Nanobody replacements against archaeal 50S ribosomal protein L15e

Target, ribosomal protein L15e: MSSSNKSKKVSLSKDKQRKQTMRQFAFEWRREPAIIRVEKPTRIDRAKRLGYKAKQGFVVVRARTRRSGARKKRPSSGRRQKAMGVTKIKYNRSYQQVAEGRVAKKYPNMEVLNSYYLWADGKYFWTEVILIDPNHSSVMNDPHVNWISKT

Starting binder, a 123-residue nanobody: QLQLVESGGGLVQAGGSLRLSCTASGFSNRMGWFRQGPGKEREFVASISWNGGRAYYADSVKGRFTISRDNAKNTLYLQMNSLKSEDTAVYYCAAGDSIRLRRLFEPEKYIYWGKGTRVTVSS

This is the structural model for those sequences.
């Protein structure tokens, strides 16, 4: 008889509920544009620890990155390996870093403050990116962040 | 691998001007200038975004220093006006991959560094 104590159902039930909630959100997120401004952070406590303030001048953007075979498969024959000109593929950037860059390009008047992971499935990786508007009066008047507004 | 080479340092009288240059072997998402005075920690001076659209300055240099870049030459500049004795330091060019604003002041988040160019401001 094996020990039943090492797999407590209470711990798994909390984790299962969290995953079920994210799967329900992901159903909607799959149908949204790949980059969409959201009204509030999905994970408000995480966002606040990363520098978000619930006031004007702070913007949260949800970004969907397609998970791909970005790691190239080895070419199957010799001529193609040399013809490709690819010696090594450097994955210095996570899906999260890719999302930050794409959001920054879509919001050129704002700065990326931070970001956090939301969810991933077989096809997509979701990130929420925290932006700050350096031209907003709420930011210009906040002594903790007003250095962002000076250019 | 990115290489950074600073130039333009030297001896200058207080109130004078210098222009530092940093030639990069390639492009980076975030570039900036740091400095280290005698017996002090390396400190942030200025940073500029990858597209040149936004520059940031330490409070001690605002209004006196101007950061810019020349994309055709992969060169970063720091125009230093109204120099003070407190500006005496070794000035370093730095580059990093992060686009996050919170990381631009942290020298440990910059991957590539030049050897530095010395600026001495005499009174």
């Amino acid at each position: 008889m094996s020990s039943s104590n090492k797999s407590k159902k209470v711990s798994l039930s909390k984790d299962k509920q969290r995953k079920q909630t994210m799967r329900q959100f992901a159903f909607e997120w799959r149908r949204e544009p790949a980059i969409i401004r959201v009204e509030k952070p999905t994970r408000i406590d995480r966002a606040k620890r990363l520098g978000y303030k619930a006031k004007q001048g702070f913007v949260v953007v949800r970004a969907r990155t397609r998970r791909s075979g970005a790691r190239k498969k080895r070419p199957s024959s010799g001529r193609r390996q040399k013809a490709m000109g690819v010696t090594k593929i450097k994955y210095n950037r996570s899906y999260q870093q890719v999302a930050e860059g794409r959001v920054a390009k879509k919001y050129p008047n704002m700065e990326v403050l931070n970001s956090y992971y939301l969810w991933a499935d077989g096809k997509y990786f979701w990130t929420e990116v925290i932006l700050i508007d350096p031209n907003h009066s709420s930011v210009m008047n906040d002594p903790h962040v007003n250095w962002i507004s000076k250019t | 691998q990115l290489q950074l080479v600073e130039s333009g340092g030297g001896l200058v009288q207080a109130g004078g001007s210098l222009r530092l240059s940093c030639t990069a072997s390639g492009f980076s998402n975030r570039m900036g200038w740091f400095r280290q005075g005698p017996g002090k920690e390396r400190e942030f001076v200025a940073s500029i975004s990858w597209n040149g659209g936004r520059a940031y300055y330490a409070d001690s240099v605002k209004g006196r220093f101007t950061i810019s870049r020349d994309n055709a030459k992969n060169t970063l500049y720091l125009q230093m006006n109204s120099l003070k004795s407190e500006d005496t330091a070794v000035y370093y060019c730095a580059a990093g991959d992060s686009i996050r604003l919170r990381r631009l002041f942290e020298p440990e988040k910059y991957i590539y560094w030049g050897k530095g160019t010395r600026v001495t401001v005499s009174s």

The site centred on a target strand running from E111 to S115. Around it lay a helix bearing E100, A104 and K105, loops containing P108, N109 and P134, and a hydrophobic helical patch at W147 and I148. Numbering is sequential along each chain and follows no antibody scheme. All structures and effects on binding were computed, not measured in an experiment. Each mutant was made from and compared with the parent, the best design up to that point.

1. The first mutant combined A55S, L101D and F105I. Binder A55 had grazed target T151, and F105 had rested on target W147. Binder L101 had packed against target E111, W147 and I148, its backbone hydrogen-bonded to that of V112. In the prediction, the set seemed to hurt binding. No reliable pose emerged. Placing aspartate between a glutamate and hydrophobic side chains was a plausible cause, though the replacements were not separated.

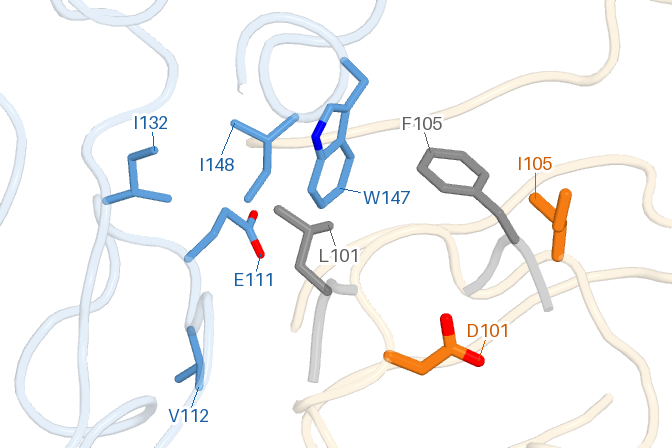
L101D and F105I near target E111, V112, W147 and I148, with old side chains gray, new ones orange and target residues blue. Throughout, dashed lines are the polar contacts of just the one model drawn; the discussion ignores those that don't recur across predictions.

2. R100N shortened a binder arginine that had formed a salt bridge with target E100 and a hydrogen bond with N114. The replacement was predicted to be binding-neutral and was not kept. Asparagine hydrogen-bonded to both target residues, which may have made up for the lost charge pair.

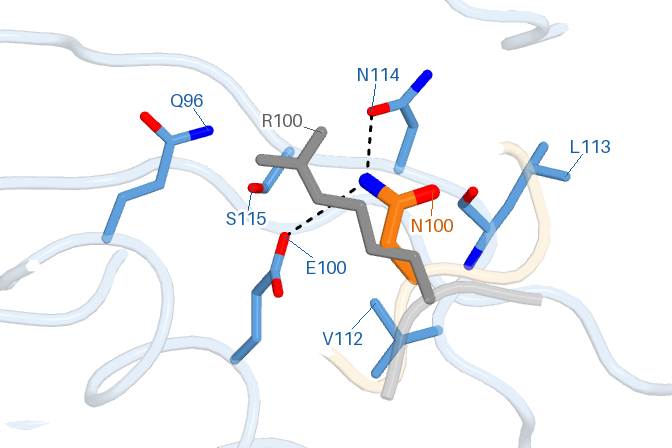
R100N beside target E100, V112, L113 and N114.

3. F105Y added a hydroxyl to the binder ring that lay against target W147. In the model, this made the binder less sticky toward the target. The complex could not be placed with confidence, so no contacts explained the loss; a polar group may have been unwelcome there.

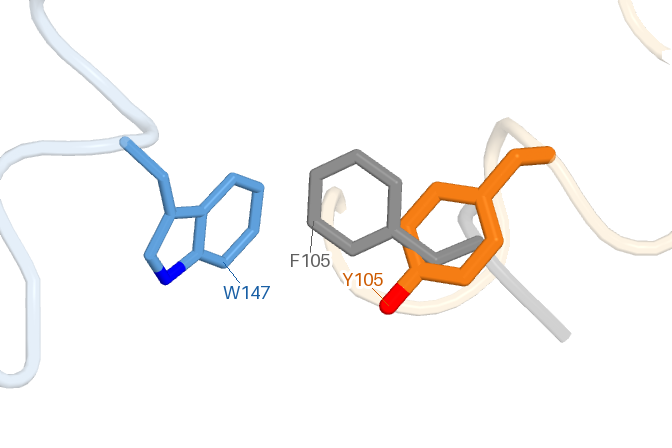
F105Y beside target W147.

4. R54K, Y56I and R100K came together. The binder's R54 and R100 had formed salt bridges with target E111 and E100, respectively, and its Y56 had leaned on target I148. Predicted binding was worse than that of the parent, with no dependable pose. Keeping the positive charges was evidently not enough, but the lysines' effect could not be told apart from the loss of the aromatic ring.

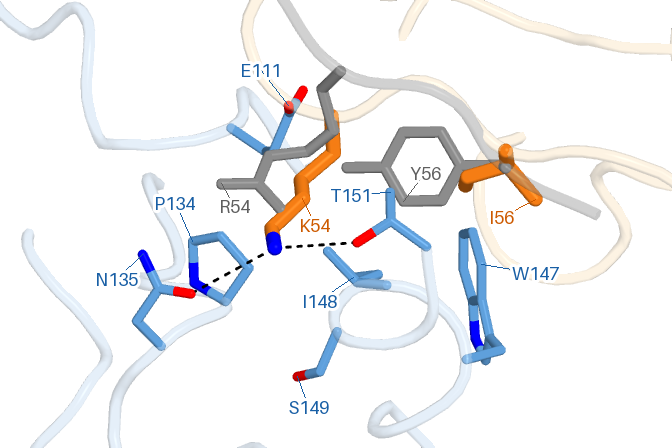
R54K and Y56I near target E111, P134, I148 and T151.

5. R54S, R100Y and F105L replaced the two arginines paired with target E111 and E100, along with the ring on target W147. By computation, the combination appeared to hurt binding. Again the model settled on no clear pose. Giving up both salt bridges and an aromatic contact at once may have left too little to hold the binder in place.

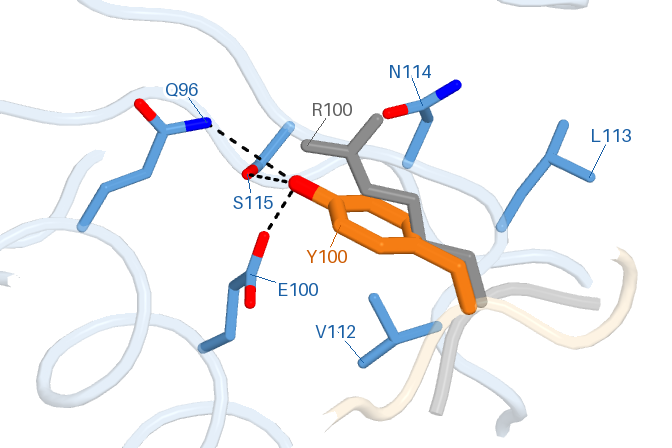
R100Y beside target E100, V112, L113 and N114.

6. G53R put a long side chain on a binder position that had made no lasting contact with the target. It was a predicted gain for binding, and this mutant became the parent. R53 hydrogen-bonded to target N109, probably helping by reaching a loop that glycine could not. Elsewhere, binder I99 picked up target A104, while binder L101 lost its packing against target W147.

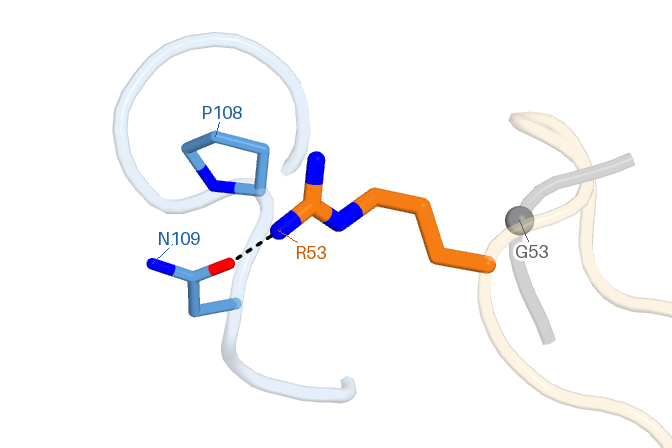
G53R beside target P108 and N109.

7. I99P replaced a binder isoleucine nestled against target E100, A104 and V112. It left the modelled binder no more or less sticky, and the parent stayed. Proline touched the same residues, suggesting that a compact nonpolar ring filled the space adequately. Added salt bridges from binder R30 and R54 to target E111 brought no net benefit.

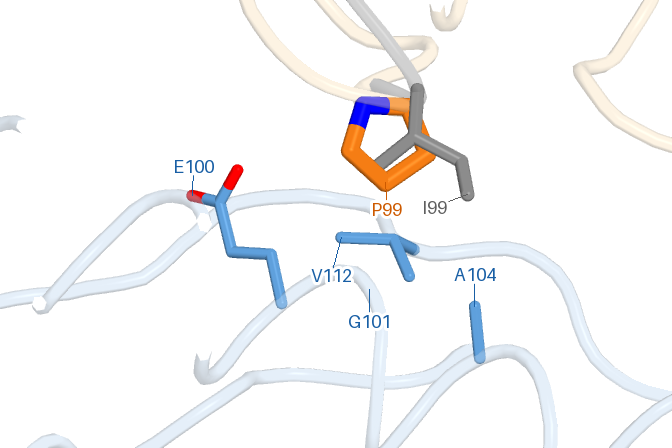
I99P among target E100, G101, A104 and V112.

8. R54F replaced an arginine that, in this parent, lay against target E111 and P134 and hydrogen-bonded to N135. Predicted binding was far better than that of the parent, and F54 was carried forward with R53. The ring packed against target N109, M110, E111 and P134, a surface that apparently suited a flat hydrophobic group better than a flexible charged one. Binder Y56 also traded a hydrogen bond to the backbone of target I148 for one to E111.

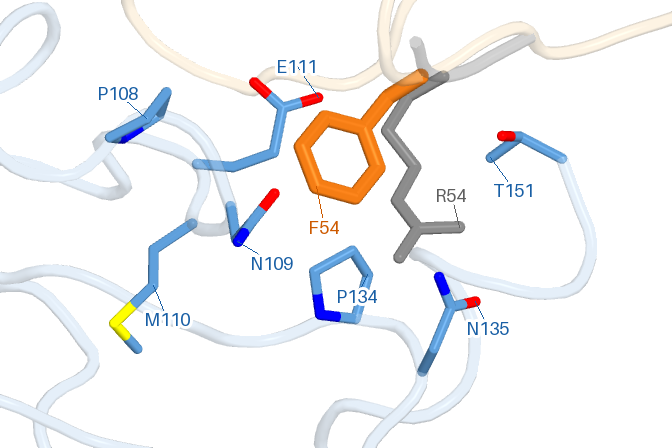
R54F among target N109, M110, E111, P134 and N135.

9. S49N lengthened a binder serine that had only brushed target E111. It seemed binding-neutral in the prediction, and the parent was retained. Asparagine reached the glutamate, packing against it and forming a hydrogen bond. That bond may have done no more than repay the cost of stripping water from two polar groups.

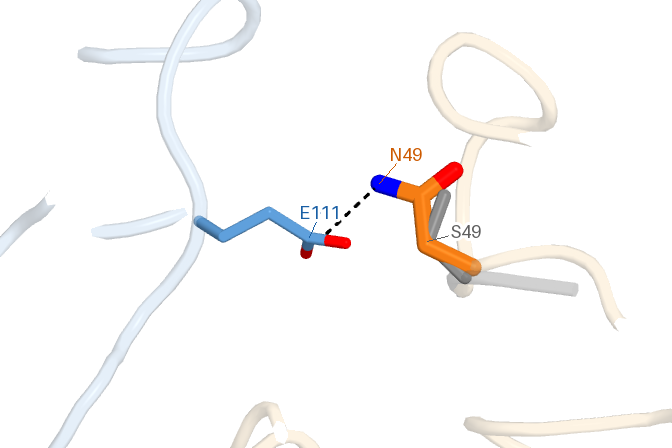
S49N beside target E111.

10. R103Y replaced a binder arginine in marginal contact with target W147. It was a computed loss for binding. The tyrosine found no stable partner on the target, although binder F105 regained its packing against target W147. The contacts did not explain the loss.

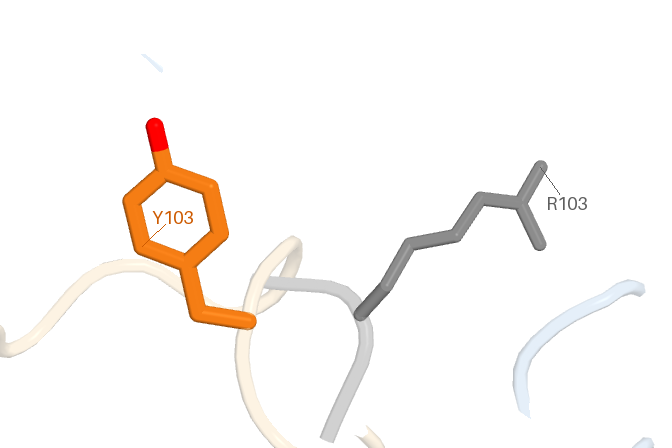
R103Y, with the old binder laid onto the new pose and no target residue close enough to draw.

11. A55T, R100A and R103Y were combined. Binder A55 had made no persistent contact, R100 had bonded to target E100 and N114, and R103 had skimmed target W147. The modelled binder became less sticky toward the target. T55 and A100 made only glancing contacts and Y103 no steady one, though binder S98 gained a hydrogen bond to target E100 and binder R102 paired its backbone with that of target L113. R103Y, unfavorable alone, may have accounted for the decline.

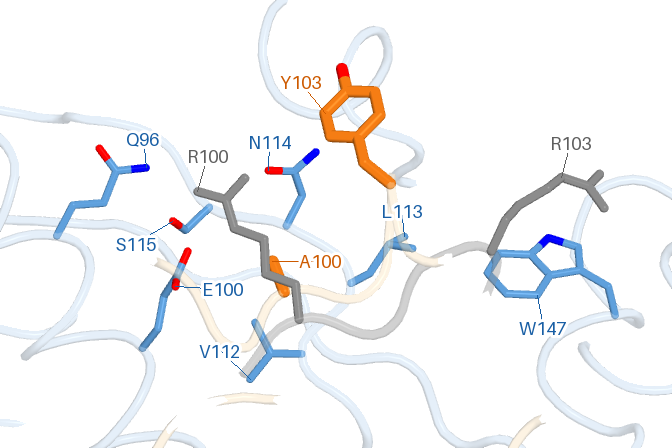
R100A and R103Y near target E100, V112, N114 and W147.

12. This mutant joined A55T and R100A with D97E. Binder D97 had lightly touched target Q97, A55 had lacked a steady partner, and R100 had held target E100 and N114. Computed binding was far worse than that of the parent. E97 made a hydrogen bond involving backbone with target Q97, T55 and A100 made little or no contact, and binder N51 lost its hydrogen bond to the backbone of target P108. No single replacement could be blamed.

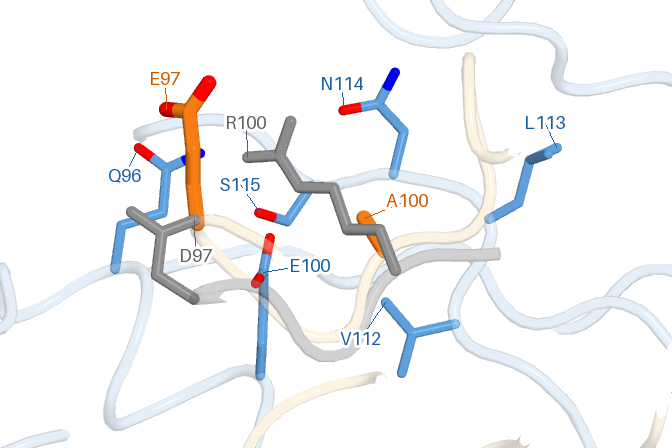
R100A and D97E near target Q96, E100, V112 and N114.

13. I99F, L101I and R102A altered the binder's long third loop. I99 had sat against target E100 and V112, L101 against target E111 and I148, and R102 at the fringe of target W147. The trio seemed to hurt predicted binding. F99 contacted target G101, A104 and V112, I101 kept the leucine's partners and backbone bond, and A102 made only faint contacts. Extra bulk at 99 or branching near the backbone at 101 may have fitted poorly, but neither was isolated.

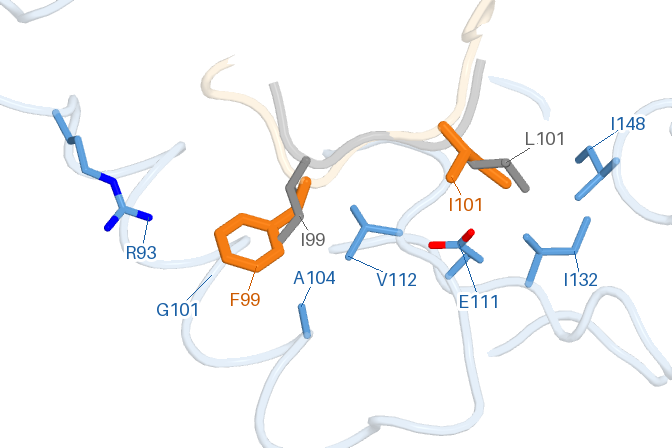
L101I and I99F among target G101, A104, E111, V112 and I148.

14. W50Y shrank the binder ring lying on target A104 and K105. The replacement was binding-neutral by computation and was not adopted. Tyrosine stayed against target A104 and hydrogen-bonded to its backbone, perhaps offsetting the lost contact with K105.

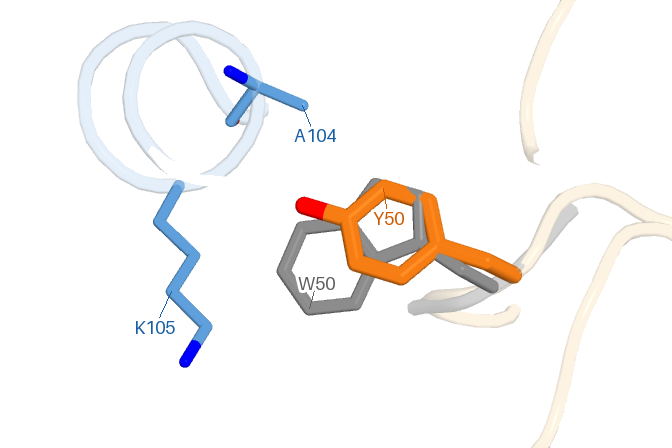
W50Y beside target A104 and K105.

15. R53Y replaced the binder arginine that rested on target P108 and hydrogen-bonded to N109. The binder was predicted to be about as sticky as before, so R53 stayed. Tyrosine packed against target N109, and binder D59 gained a hydrogen bond involving backbone with target T151. The target loop apparently accepted packing in place of a hydrogen bond.

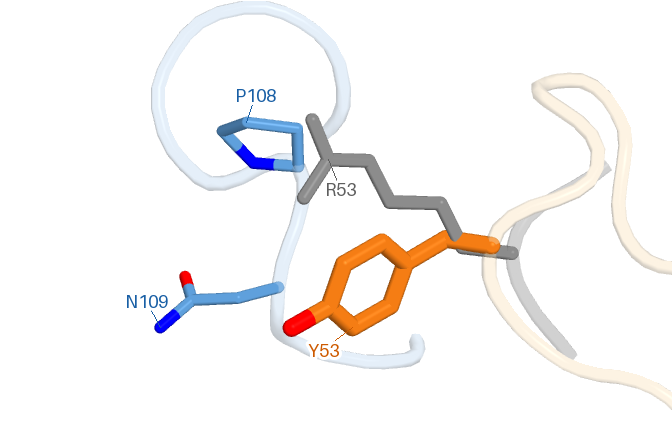
R53Y beside target P108 and N109.

16. Y56F removed the hydroxyl from a binder tyrosine that hydrogen-bonded to target E111 and leaned on I148. Modelled binding was far worse than that of the parent. F56 held no steady contact, and the pose shifted. Binder N51 and R53 now engaged target E111, while binder W50, N51 and F54 lost contacts with target K105, P108 and N109, respectively. Since only the hydroxyl differed, its bond to E111 probably helped fix the binder's orientation.

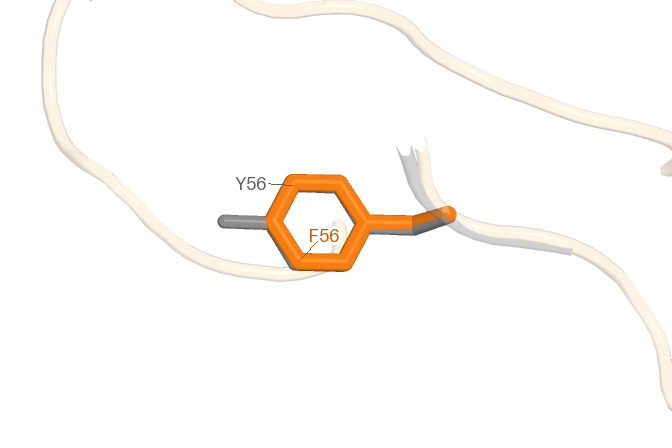
Y56F, with the old binder laid onto the new pose and no target residue near enough to draw.

17. Y56F was combined with I99N and R103L. Binder Y56 had engaged target E111 and I148, I99 had covered target E100 and V112, and R103 had just reached target W147. In the prediction, the set seemed to hurt binding severely, and no trustworthy pose was found. Losing the hydroxyl could have sufficed, though a polar asparagine beside target V112 may have added to the cost.

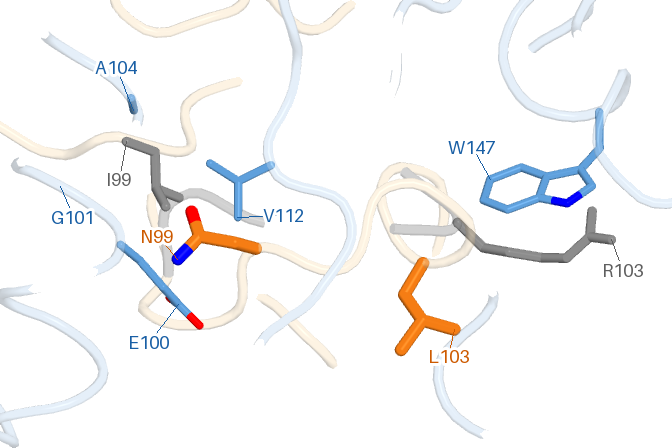
I99N and R103L near target E100, A104, V112 and W147, with the mutant laid onto the parent's pose.

18. S49N, I99P and R100A were made together. Binder S49 had grazed target E111, I99 had lain on target E100 and V112, and R100 had bonded to target E100 and N114. The combination was a predicted gain for binding and was kept. N49 packed against target E111, P99 against target E100, G101, A104 and V112, and A100 against target V112. Binder F27, W50 and R53 gained packing with target K105, P108 and N109, respectively. S49N and I99P had each been neutral alone, and R100A had appeared only in losing combinations. Proline may have shaped the loop so that alanine could pack, but the credit belonged to the set.

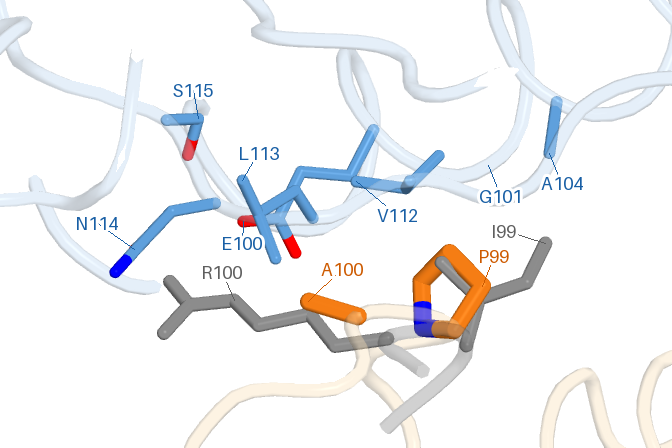
R100A and I99P among target E100, G101, A104, V112 and N114.

Mutant 18 was the best design overall, carrying S49N, G53R, R54F, I99P and R100A. Its interface was modelled with confidence, and its predicted binding was far better than that of the starting binder.

Final binder: QLQLVESGGGLVQAGGSLRLSCTASGFSNRMGWFRQGPGKEREFVASINWNGRFAYYADSVKGRFTISRDNAKNTLYLQMNSLKSEDTAVYYCAAGDSPALRRLFEPEKYIYWGKGTRVTVSS

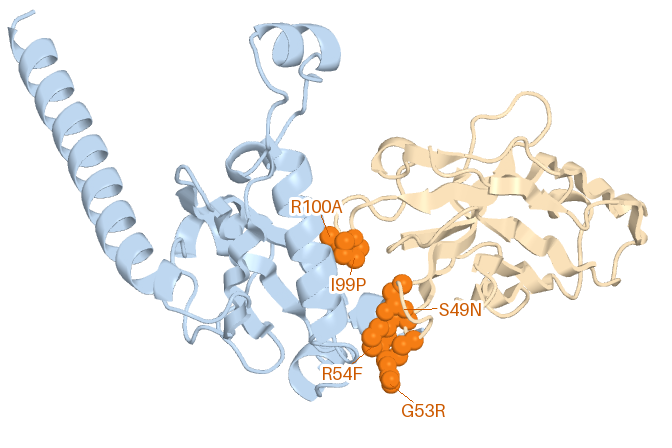
The whole final complex, with the target pale blue, the binder pale orange and the side chains that differ from the start as orange spheres.

The predictions favored a binder that closed around target E111 and its strand. The clearest preferences were phenylalanine at binder position 54, lying between target N109 and P134, and tyrosine at 56, with its hydroxyl on target E111. Binder position 53 benefited from a side chain long enough to reach target N109, with arginine and tyrosine about equal. Position 50 accepted either tryptophan or tyrosine against target A104.

In the binder's third loop, the predictions favored compact P99 and A100 against target V112, in company with binder N49; the salt bridge from position 100 was dispensable. The best design also retained L101, its backbone paired with target V112, and F105 on target W147. The replacements to avoid were those that removed the hydroxyl at binder position 56, added one at 105, or put tyrosine at 103. A charge at 101 and a bulky or polar residue at 99 were suspect too, though seen only in combinations. An extra hydrogen bond or salt bridge did not reliably improve predicted binding.